# An antibody Fv against an archaeal ribonucleoprotein

The target was a ribonucleoprotein from Archaea, possibly a single domain of it, and the binder was an antibody Fv. All structures and effects described here were predicted by computation and assessed at the interface; none was measured.

Target sequence: MEPSRKPLNMLARQLNSYISVMLKNGVEYKGTMIHCDSYMNVILDKASEHYNGELIANYGQILVRGNNILYIILDATRKK

Starting Fv: VH: QVQLQESGAEVMKPGASVKISCKATGYTFTDYFMEWMKQRPGGGLEYIGEINADTGQPYYNEKFKGKATFTADTSSNTAYMQLSSLTSEDSAVYYCARNDQDDSYWGQGTTLTVSS VL: DIELTQSPATLSVTPGDSVSLSCRASQSIDDSLHWYQQKSHEPPRLLIKYASDLASGIPSRFSGSGSGTDFTLSINSVETEDFGMYFCGQVYTSPRTFGGGTKLEIK

Predicted starting complex, target first:
Amino acid sequence: MEPSRKPLNMLARQLNSYISVMLKNGVEYKGTMIHCDSYMNVILDKASEHYNGELIANYGQILVRGNNILYIILDATRKK
Amino acid sequence: QVQLQESGAEVMKPGASVKISCKATGYTFTDYFMEWMKQRPGGGLEYIGEINADTGQPYYNEKFKGKATFTADTSSNTAYMQLSSLTSEDSAVYYCARNDQDDSYWGQGTTLTVSS
Amino acid sequence: DIELTQSPATLSVTPGDSVSLSCRASQSIDDSLHWYQQKSHEPPRLLIKYASDLASGIPSRFSGSGSGTDFTLSINSVETEDFGMYFCGQVYTSPRTFGGGTKLEIK
Repeated sequence: MEPSRKPLNMLARQLNSYISVMLKNGVEYKGTMIHCDSYMNVILDKASEHYNGELIANYGQILVRGNNILYIILDATRKK
Repeated sequence: QVQLQESGAEVMKPGASVKISCKATGYTFTDYFMEWMKQRPGGGLEYIGEINADTGQPYYNEKFKGKATFTADTSSNTAYMQLSSLTSEDSAVYYCARNDQDDSYWGQGTTLTVSS
Repeated sequence: DIELTQSPATLSVTPGDSVSLSCRASQSIDDSLHWYQQKSHEPPRLLIKYASDLASGIPSRFSGSGSGTDFTLSINSVETEDFGMYFCGQVYTSPRTFGGGTKLEIK
């Protein structure tokens, strides 16, 4: 058995937690994850959009497609 | 070597309930979601929903809320789907599946026949 | 829910022919479309991920293209083991949905 490639399992445990999602195109979304599925599609509540560390926009709820995600930060308490 | 082994075919009367099992081997059961699908003869596939095998949190397609109930037993690496209040419209092949962005593994299917 | 419409319903061909199968989504799903093959009495088998990525172990005669709402599965030089049902399925949003299928049969 290979070591687990556990990004989904670790992500799923962060339901209702504040996370940061970096997309392949350089956009970052931050918000409370209220849903995730087996394809790593996530819904963020009270989401904000960031680019190069700058706040671009705020949203209510957004859907982030798993295929667009580069990585996810599970401890998003530090910002720059 | 991922394998999903479903329980055997069932013949049931209208109004009954049935519980279908899906035993997972060849991977860490709690690392993945388990999906459930329905396929009627000659028809396309329908997604019933999925369960997070780690937390037990289910998601149900609205069409199947009240019909299907998912559970997972981490001690036996087995997912379950219960179908309640059976009608002839529930006659189908039911699959469990472990699908994600990279891979797709399906059980062999469980045929359910509901007849009076 | 996102509807997927597959066409044609049946496609009759001779081994060696090249074919294309169509799947159209009721709204844009970017590239979040998978293609499956299903032979009689077997579960579905993943062929193509995310519109164009060949799944592991799938022969290179299978290819996929498209994005947004219009998607195509192509089989270059059909072989006898390719006959069966083909389904598209979207992984863009919950609930997952599937097309009605295209039957590829021997002429």

The site took in helical residues (L8, N9, A12, R13, G66, N67), a stretch of strand (H35 to D37) and loop residues including S38, Y39 and R65. Initially the heavy chain faced the N9 helix and S38, the light chain faced R65, and they met at Y39. Numbering is sequential along each chain. Residues labelled heavy or light belong to the Fv, and unlabelled ones to the target. Each design was compared with the parent sequence, the best found up to that point.

## The light chain at R65 and Y39

Light S32P/Y92F was predicted to reduce affinity for the target. In the parent, light S32 hydrogen-bonded to R65 and light Y92 lay against it. Each change removed a hydroxyl, and proline could also have strained CDR-L1, but the variant could not be placed reliably enough to tell.

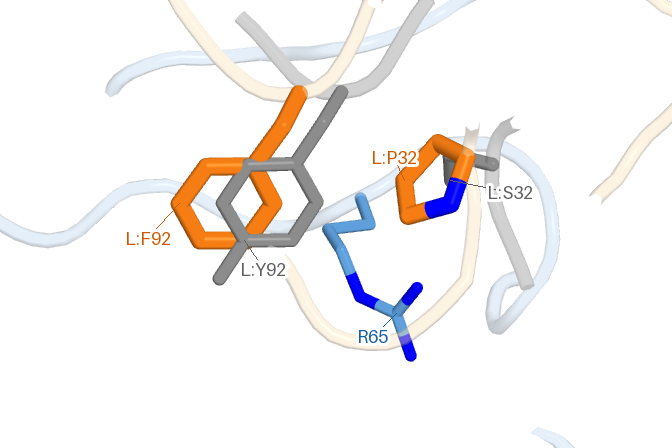
Light Y92F and S32P near R65, with old side chains gray, new ones orange and target residues blue. Throughout, dashed lines are the polar contacts of just the one model drawn; the description keeps to bonds found in a majority of the models.

The light S32D/V91S variant was superior to the parent in modelled binding. Light D32 replaced the hydrogen bond to R65 with a salt bridge, while light S91 kept the valine's contact with Y39 and backbone hydrogen bond to N41. Heavy D102 also gained a salt bridge with R5. Better charge pairing was a plausible cause, and both changes were carried forward.

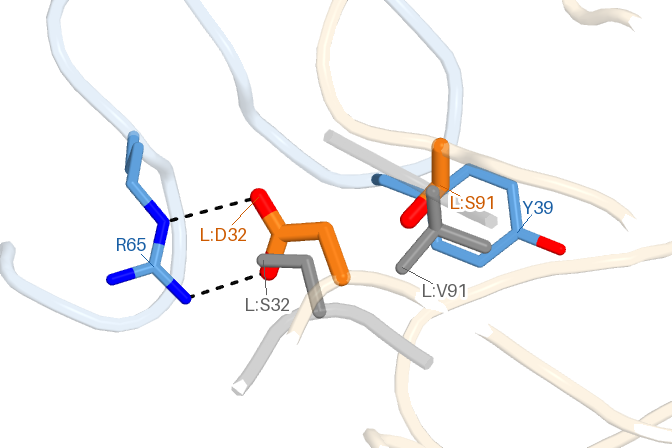
Light V91S and S32D with Y39 and R65.

Heavy Y59W with light S91Q greatly weakened the predicted interaction. Heavy Y59 had rested against H35, and light S91 against Y39. Both replacements were larger and might have crowded the interface, although no dependable structure emerged.

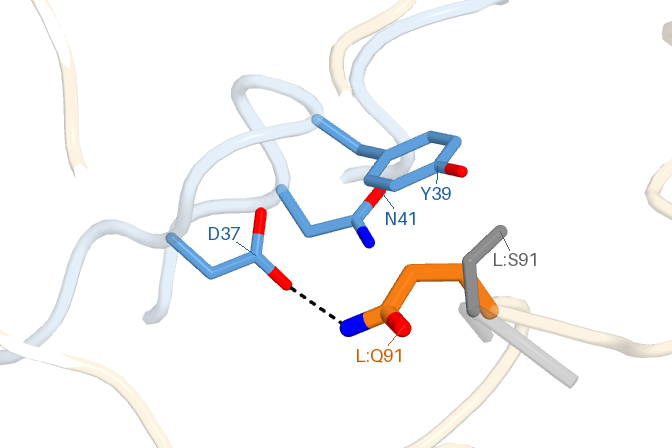
Light S91Q with D37, Y39 and N41.

Under heavy N52D with light S91F, computed affinity fell steeply. Heavy N52 had only grazed A12, and the new complex was too uncertain to interpret. A second enlargement of light 91 with this result suggested limited room beside Y39, though the added charge might also have mattered.

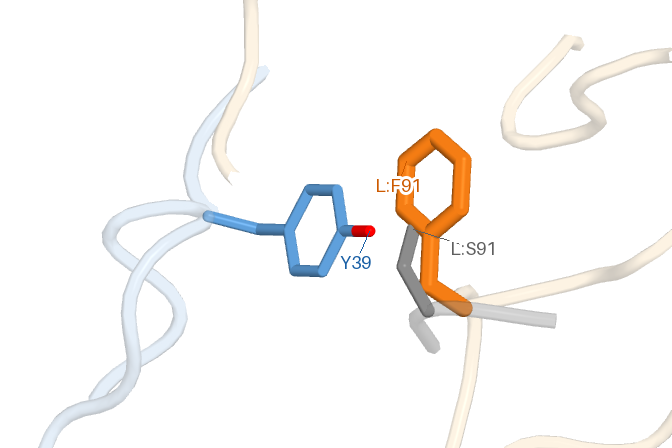
Light S91F beside Y39.

## The edges of the site and the S38 loop

Heavy D54T/D100F appeared highly unfavorable to binding in the model. Heavy D54 had touched N9 and formed a salt bridge with R13, whereas heavy D100 had merely brushed S38 and Y39. The design removed negative charge and added a bulky ring to CDR-H3; without a trustworthy pose, the cause remained open.

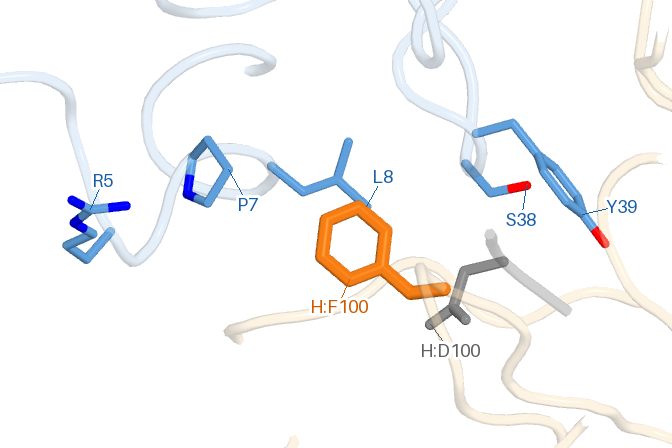
Heavy D100F among R5, P7, L8, S38 and Y39.

Light D30N/Y92W was expected to lower affinity. Light N30 still lay against R65 but, being neutral, gave up the salt bridge. Light W92 retained contact with R65 and lost the tyrosine's contact with L63. These losses, or a poor fit of the larger ring, could have contributed.

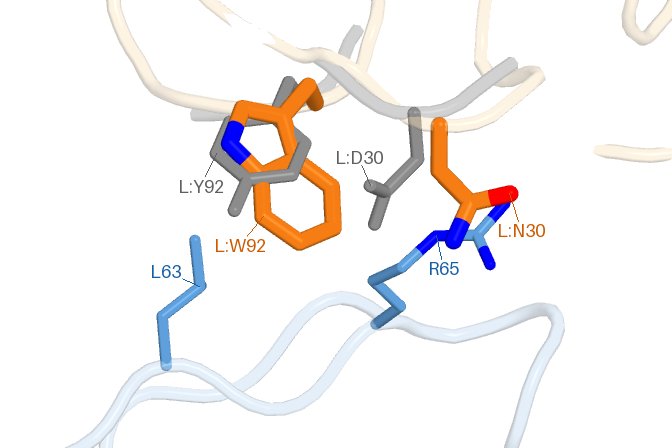
Light Y92W and D30N with L63 and R65.

The heavy E50D/Y59W variant was essentially indistinguishable from the parent in predicted binding, and was not retained. The shorter heavy D50 lost the glutamate's hydrogen bonds to S38, and heavy W59 met H35 as the tyrosine had. Those bonds therefore seemed dispensable here, and the tolerance of tryptophan pointed to light S91Q as the likelier problem in the earlier pairing.

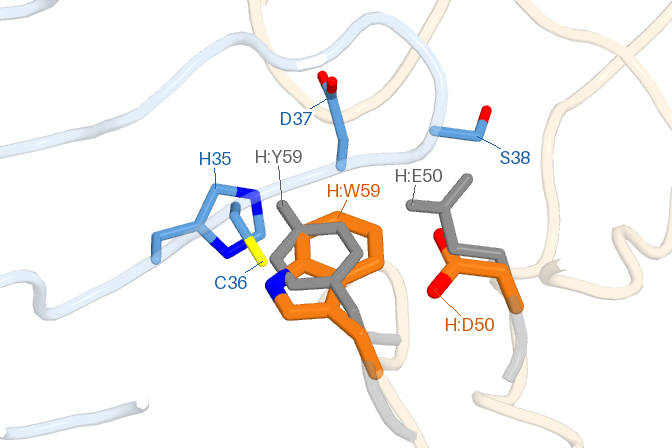
Heavy E50D and Y59W with H35, C36, D37 and S38.

Heavy F33L/E50N weakened the modelled interaction. Leucine kept the contacts of heavy F33 with D37 and S38 but no longer reached L8 or A12. Heavy N50 and heavy E35 both lost their hydrogen bonding to S38, although heavy Q101 gained contact with M40. Since heavy E50D had been tolerated, the missing ring was a reasonable suspect.

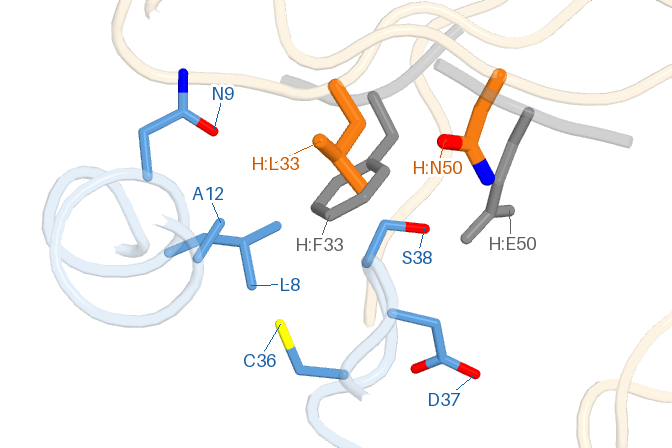
Heavy F33L and E50N with L8, A12, D37 and S38.

## The arginines R65, R5 and R13

With light D32W/R96F, predicted affinity dropped sharply. Light D32 had paired with R65, and light R96 had lain along Y39. Large aromatic groups thus replaced charged ones, probably disturbing both fit and electrostatics, but no reliable arrangement of the complex was obtained.

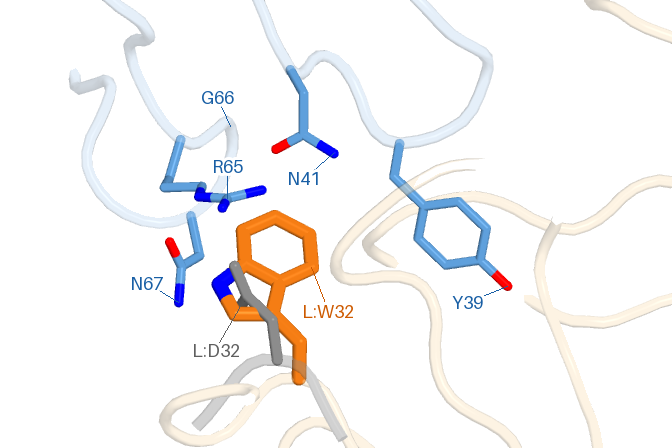
Light D32W with Y39, N41, R65, G66 and N67.

Heavy D102Y with light D32N proved very unfavorable to computed binding. The changes removed the carboxylates that had paired with R5 and R65, respectively, and the pose became uncertain. Because asparagine is close to aspartate in size, the result was consistent with a need for charge at one or both positions.

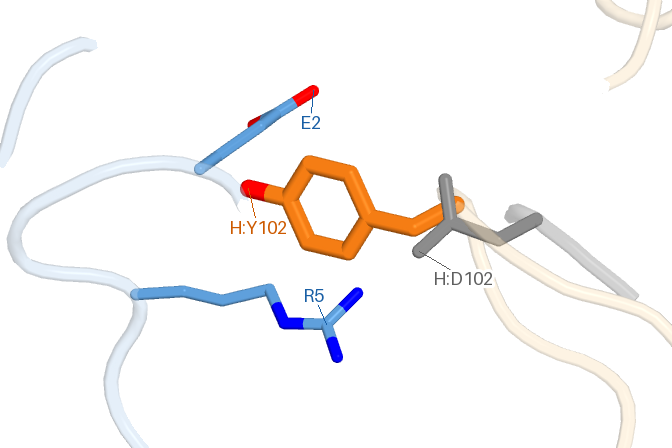
Heavy D102Y near E2 and R5.

Heavy D54L with light Y92H was predicted to leave affinity about the same, and the parent was kept. Heavy L54 exchanged the R13 salt bridge for simple packing against that arginine and lost contact with N9. Light H92 stayed against R65 but not L63. Neither that salt bridge nor the L63 contact appeared essential in this setting.

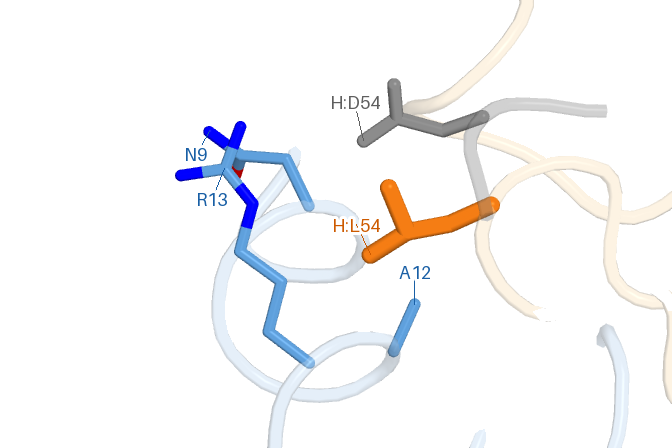
Heavy D54L with N9, A12 and R13.

## The N9 helix and the heavy-chain loops

The heavy N52Q/D54E variant surpassed the parent in modelled binding. Each side chain grew by a methylene group. Heavy Q52 now settled against N9 and A12, and heavy E54 hydrogen-bonded to N9 while keeping the R13 salt bridge. Heavy F33 gained contact with C36, and heavy T30 lost its backbone hydrogen bond to N9. The extra reach apparently suited the helix, and both changes entered the parent sequence.

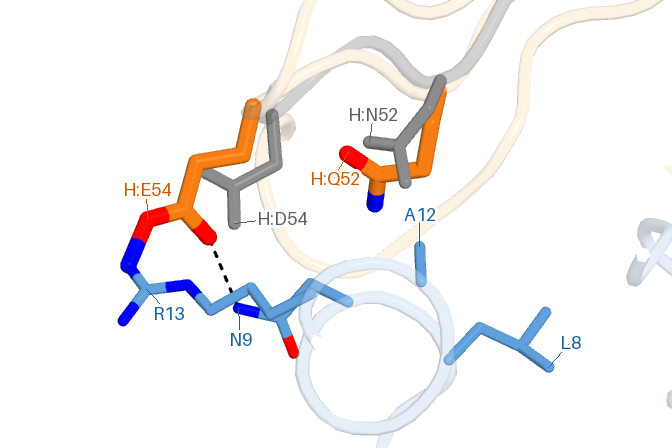
Heavy D54E and N52Q with L8, N9, A12 and R13.

Heavy F33H with light D30L severely weakened the predicted interaction. Heavy F33 had spanned L8, C36, D37 and S38, and light D30 had formed a salt bridge with R65. A smaller, polar ring might have suited the surface around L8 poorly, but the variant's placement was too doubtful to confirm this.

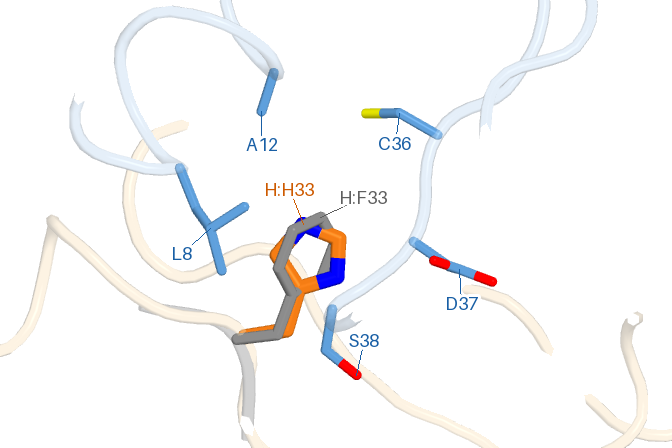
Heavy F33H, laid onto the parent's pose, with L8, A12, C36, D37 and S38.

Under heavy D31W with light D30Y, computed affinity rose. Heavy D31 had scarcely reached L8 and N9; the tryptophan lay against P7, and its backbone hydrogen-bonded to theirs. In CDR-H2, heavy E54 gained packing against N9, heavy T55 met A12, and heavy Q57 hydrogen-bonded to the A12 backbone. Light Y30 kept contact with R65 without the salt bridge. Aromatic rings pair well with proline, so closer seating on the helix may have outweighed that loss. Both changes were kept.

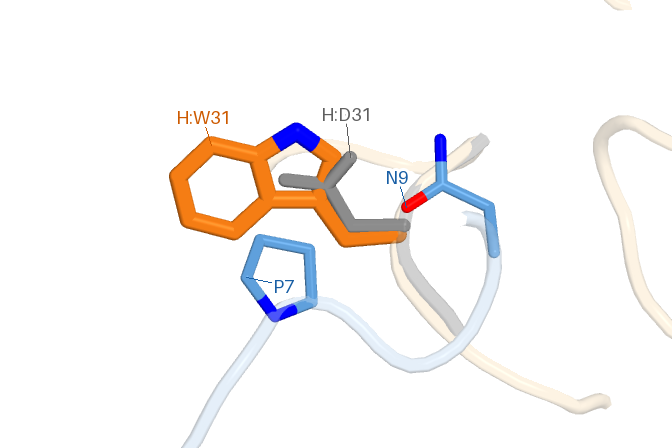
Heavy D31W with P7 and N9.

## Large side chains across the interface

Heavy F33L with light R96I seemed strongly unfavorable to predicted binding. Leucine retained only L8 among the ring's partners, and isoleucine lost the arginine's packing and hydrogen bond with Y39. The Fv shifted: heavy E50 parted from S38 and heavy Q52 from N9, while heavy D100 met S38 and heavy Q101 met M40. The original side chains had probably helped to fix the orientation.

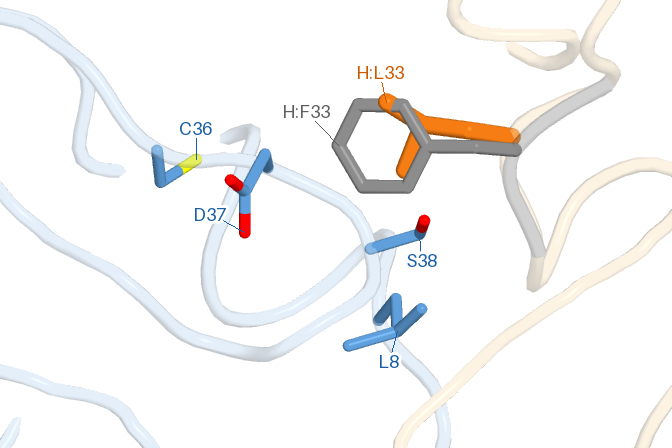
Heavy F33L with L8, C36, D37 and S38.

Light Y50L/Y92H was predicted to reduce affinity greatly. Light L50 still touched N67, and light H92 again kept R65 but lost L63. Elsewhere, heavy Q101 lost its contacts with Y39 and the G66 backbone, and heavy Q57 its bond to A12. As light Y92H had been tolerated in another background, the light Y50 ring may have supported CDR-H3, although the local contacts did not explain so large an effect.

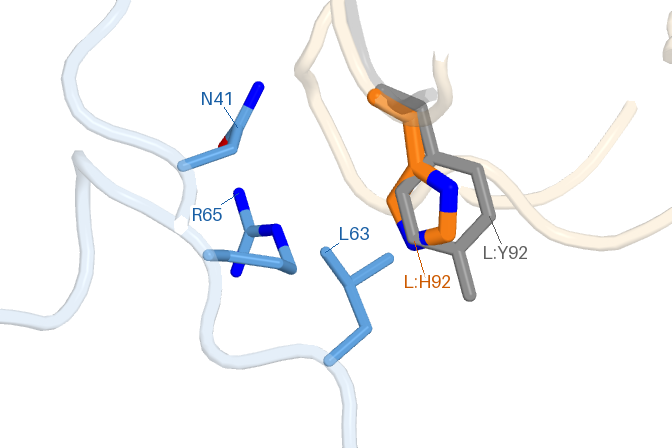
Light Y92H with N41, L63 and R65.

The heavy E50P/D100P variant was far inferior to the parent in computed binding, and gave no credible pose. Heavy E50 had hydrogen-bonded to S38, while heavy D100 made only marginal contact. Since those bonds had earlier been lost without evident cost, backbone distortion by proline was the more plausible explanation.

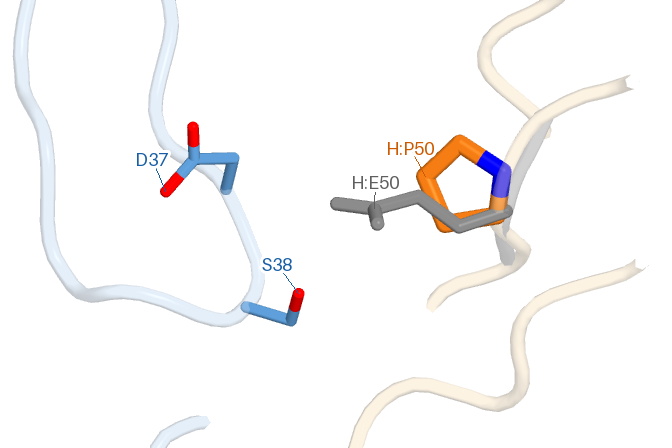
Heavy E50P, laid onto the parent's pose, with D37 and S38.

Heavy W31Y/E54S weakened the modelled interaction. Tyrosine lost the tryptophan's contact with P7 and the backbone bonds to L8 and N9. Serine hardly reached N9 or R13, and heavy Q57 lost its bond to A12. These smaller side chains apparently loosened the fit along the helix, though their effects could not be separated.

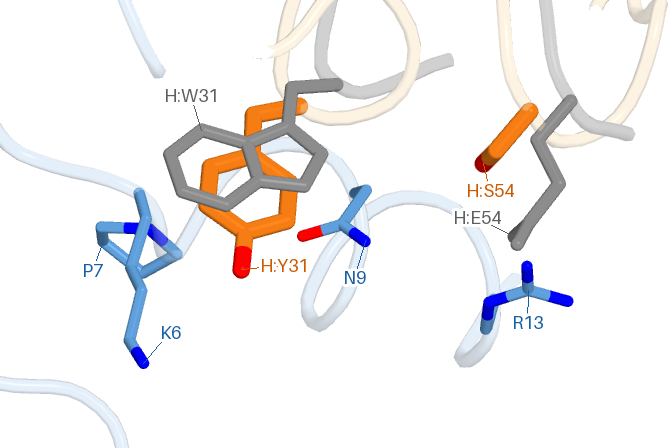
Heavy W31Y and E54S with K6, P7, N9 and R13.

## The assembled interface

The best design overall carried heavy D31W/N52Q/D54E and light D30Y/S32D/V91S. Its modelled interface was confident, and it was predicted to bind far better than the starting Fv.

Final Fv: VH: QVQLQESGAEVMKPGASVKISCKATGYTFTWYFMEWMKQRPGGGLEYIGEIQAETGQPYYNEKFKGKATFTADTSSNTAYMQLSSLTSEDSAVYYCARNDQDDSYWGQGTTLTVSS VL: DIELTQSPATLSVTPGDSVSLSCRASQSIYDDLHWYQQKSHEPPRLLIKYASDLASGIPSRFSGSGSGTDFTLSINSVETEDFGMYFCGQSYTSPRTFGGGTKLEIK

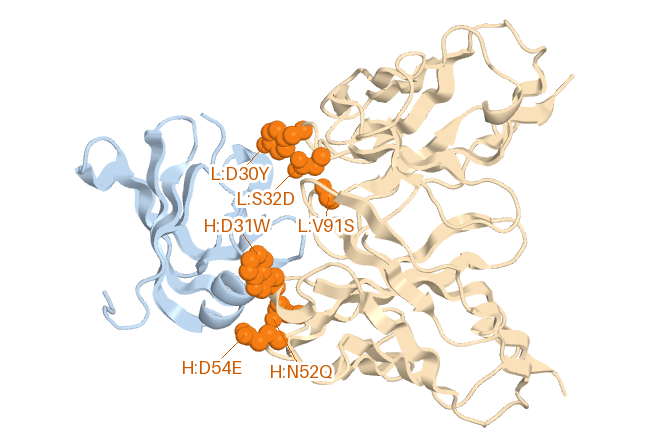
The final complex, with the target pale blue, the Fv pale orange and side chains that differ from the start as orange spheres.

Because changes came in pairs, the preferences at single positions remained inferences. Along P7 to R13, the predictions favored tryptophan at heavy 31 and long polar side chains at heavy 52 and 54, although leucine was tolerated at heavy 54. At the centre, they favored phenylalanine at heavy 33, spanning L8 to S38, with a small residue at light 91 and arginine at light 96 beside Y39. Tyrosine was preferred at light 50, next to N67.

The basic residues R65 and R5 were best matched by aspartates at light 32 and heavy 102. Not every salt bridge was needed: light 30 could be tyrosine while light D31 and D32 still paired with R65. Heavy 59 and light 92 accepted some alternative rings.

The predictions argued against bulk at light 91, loss of the acids at light 32 and heavy 102, smaller replacements for heavy W31, heavy F33, light Y50 or light R96, and proline at the positions where it was tried.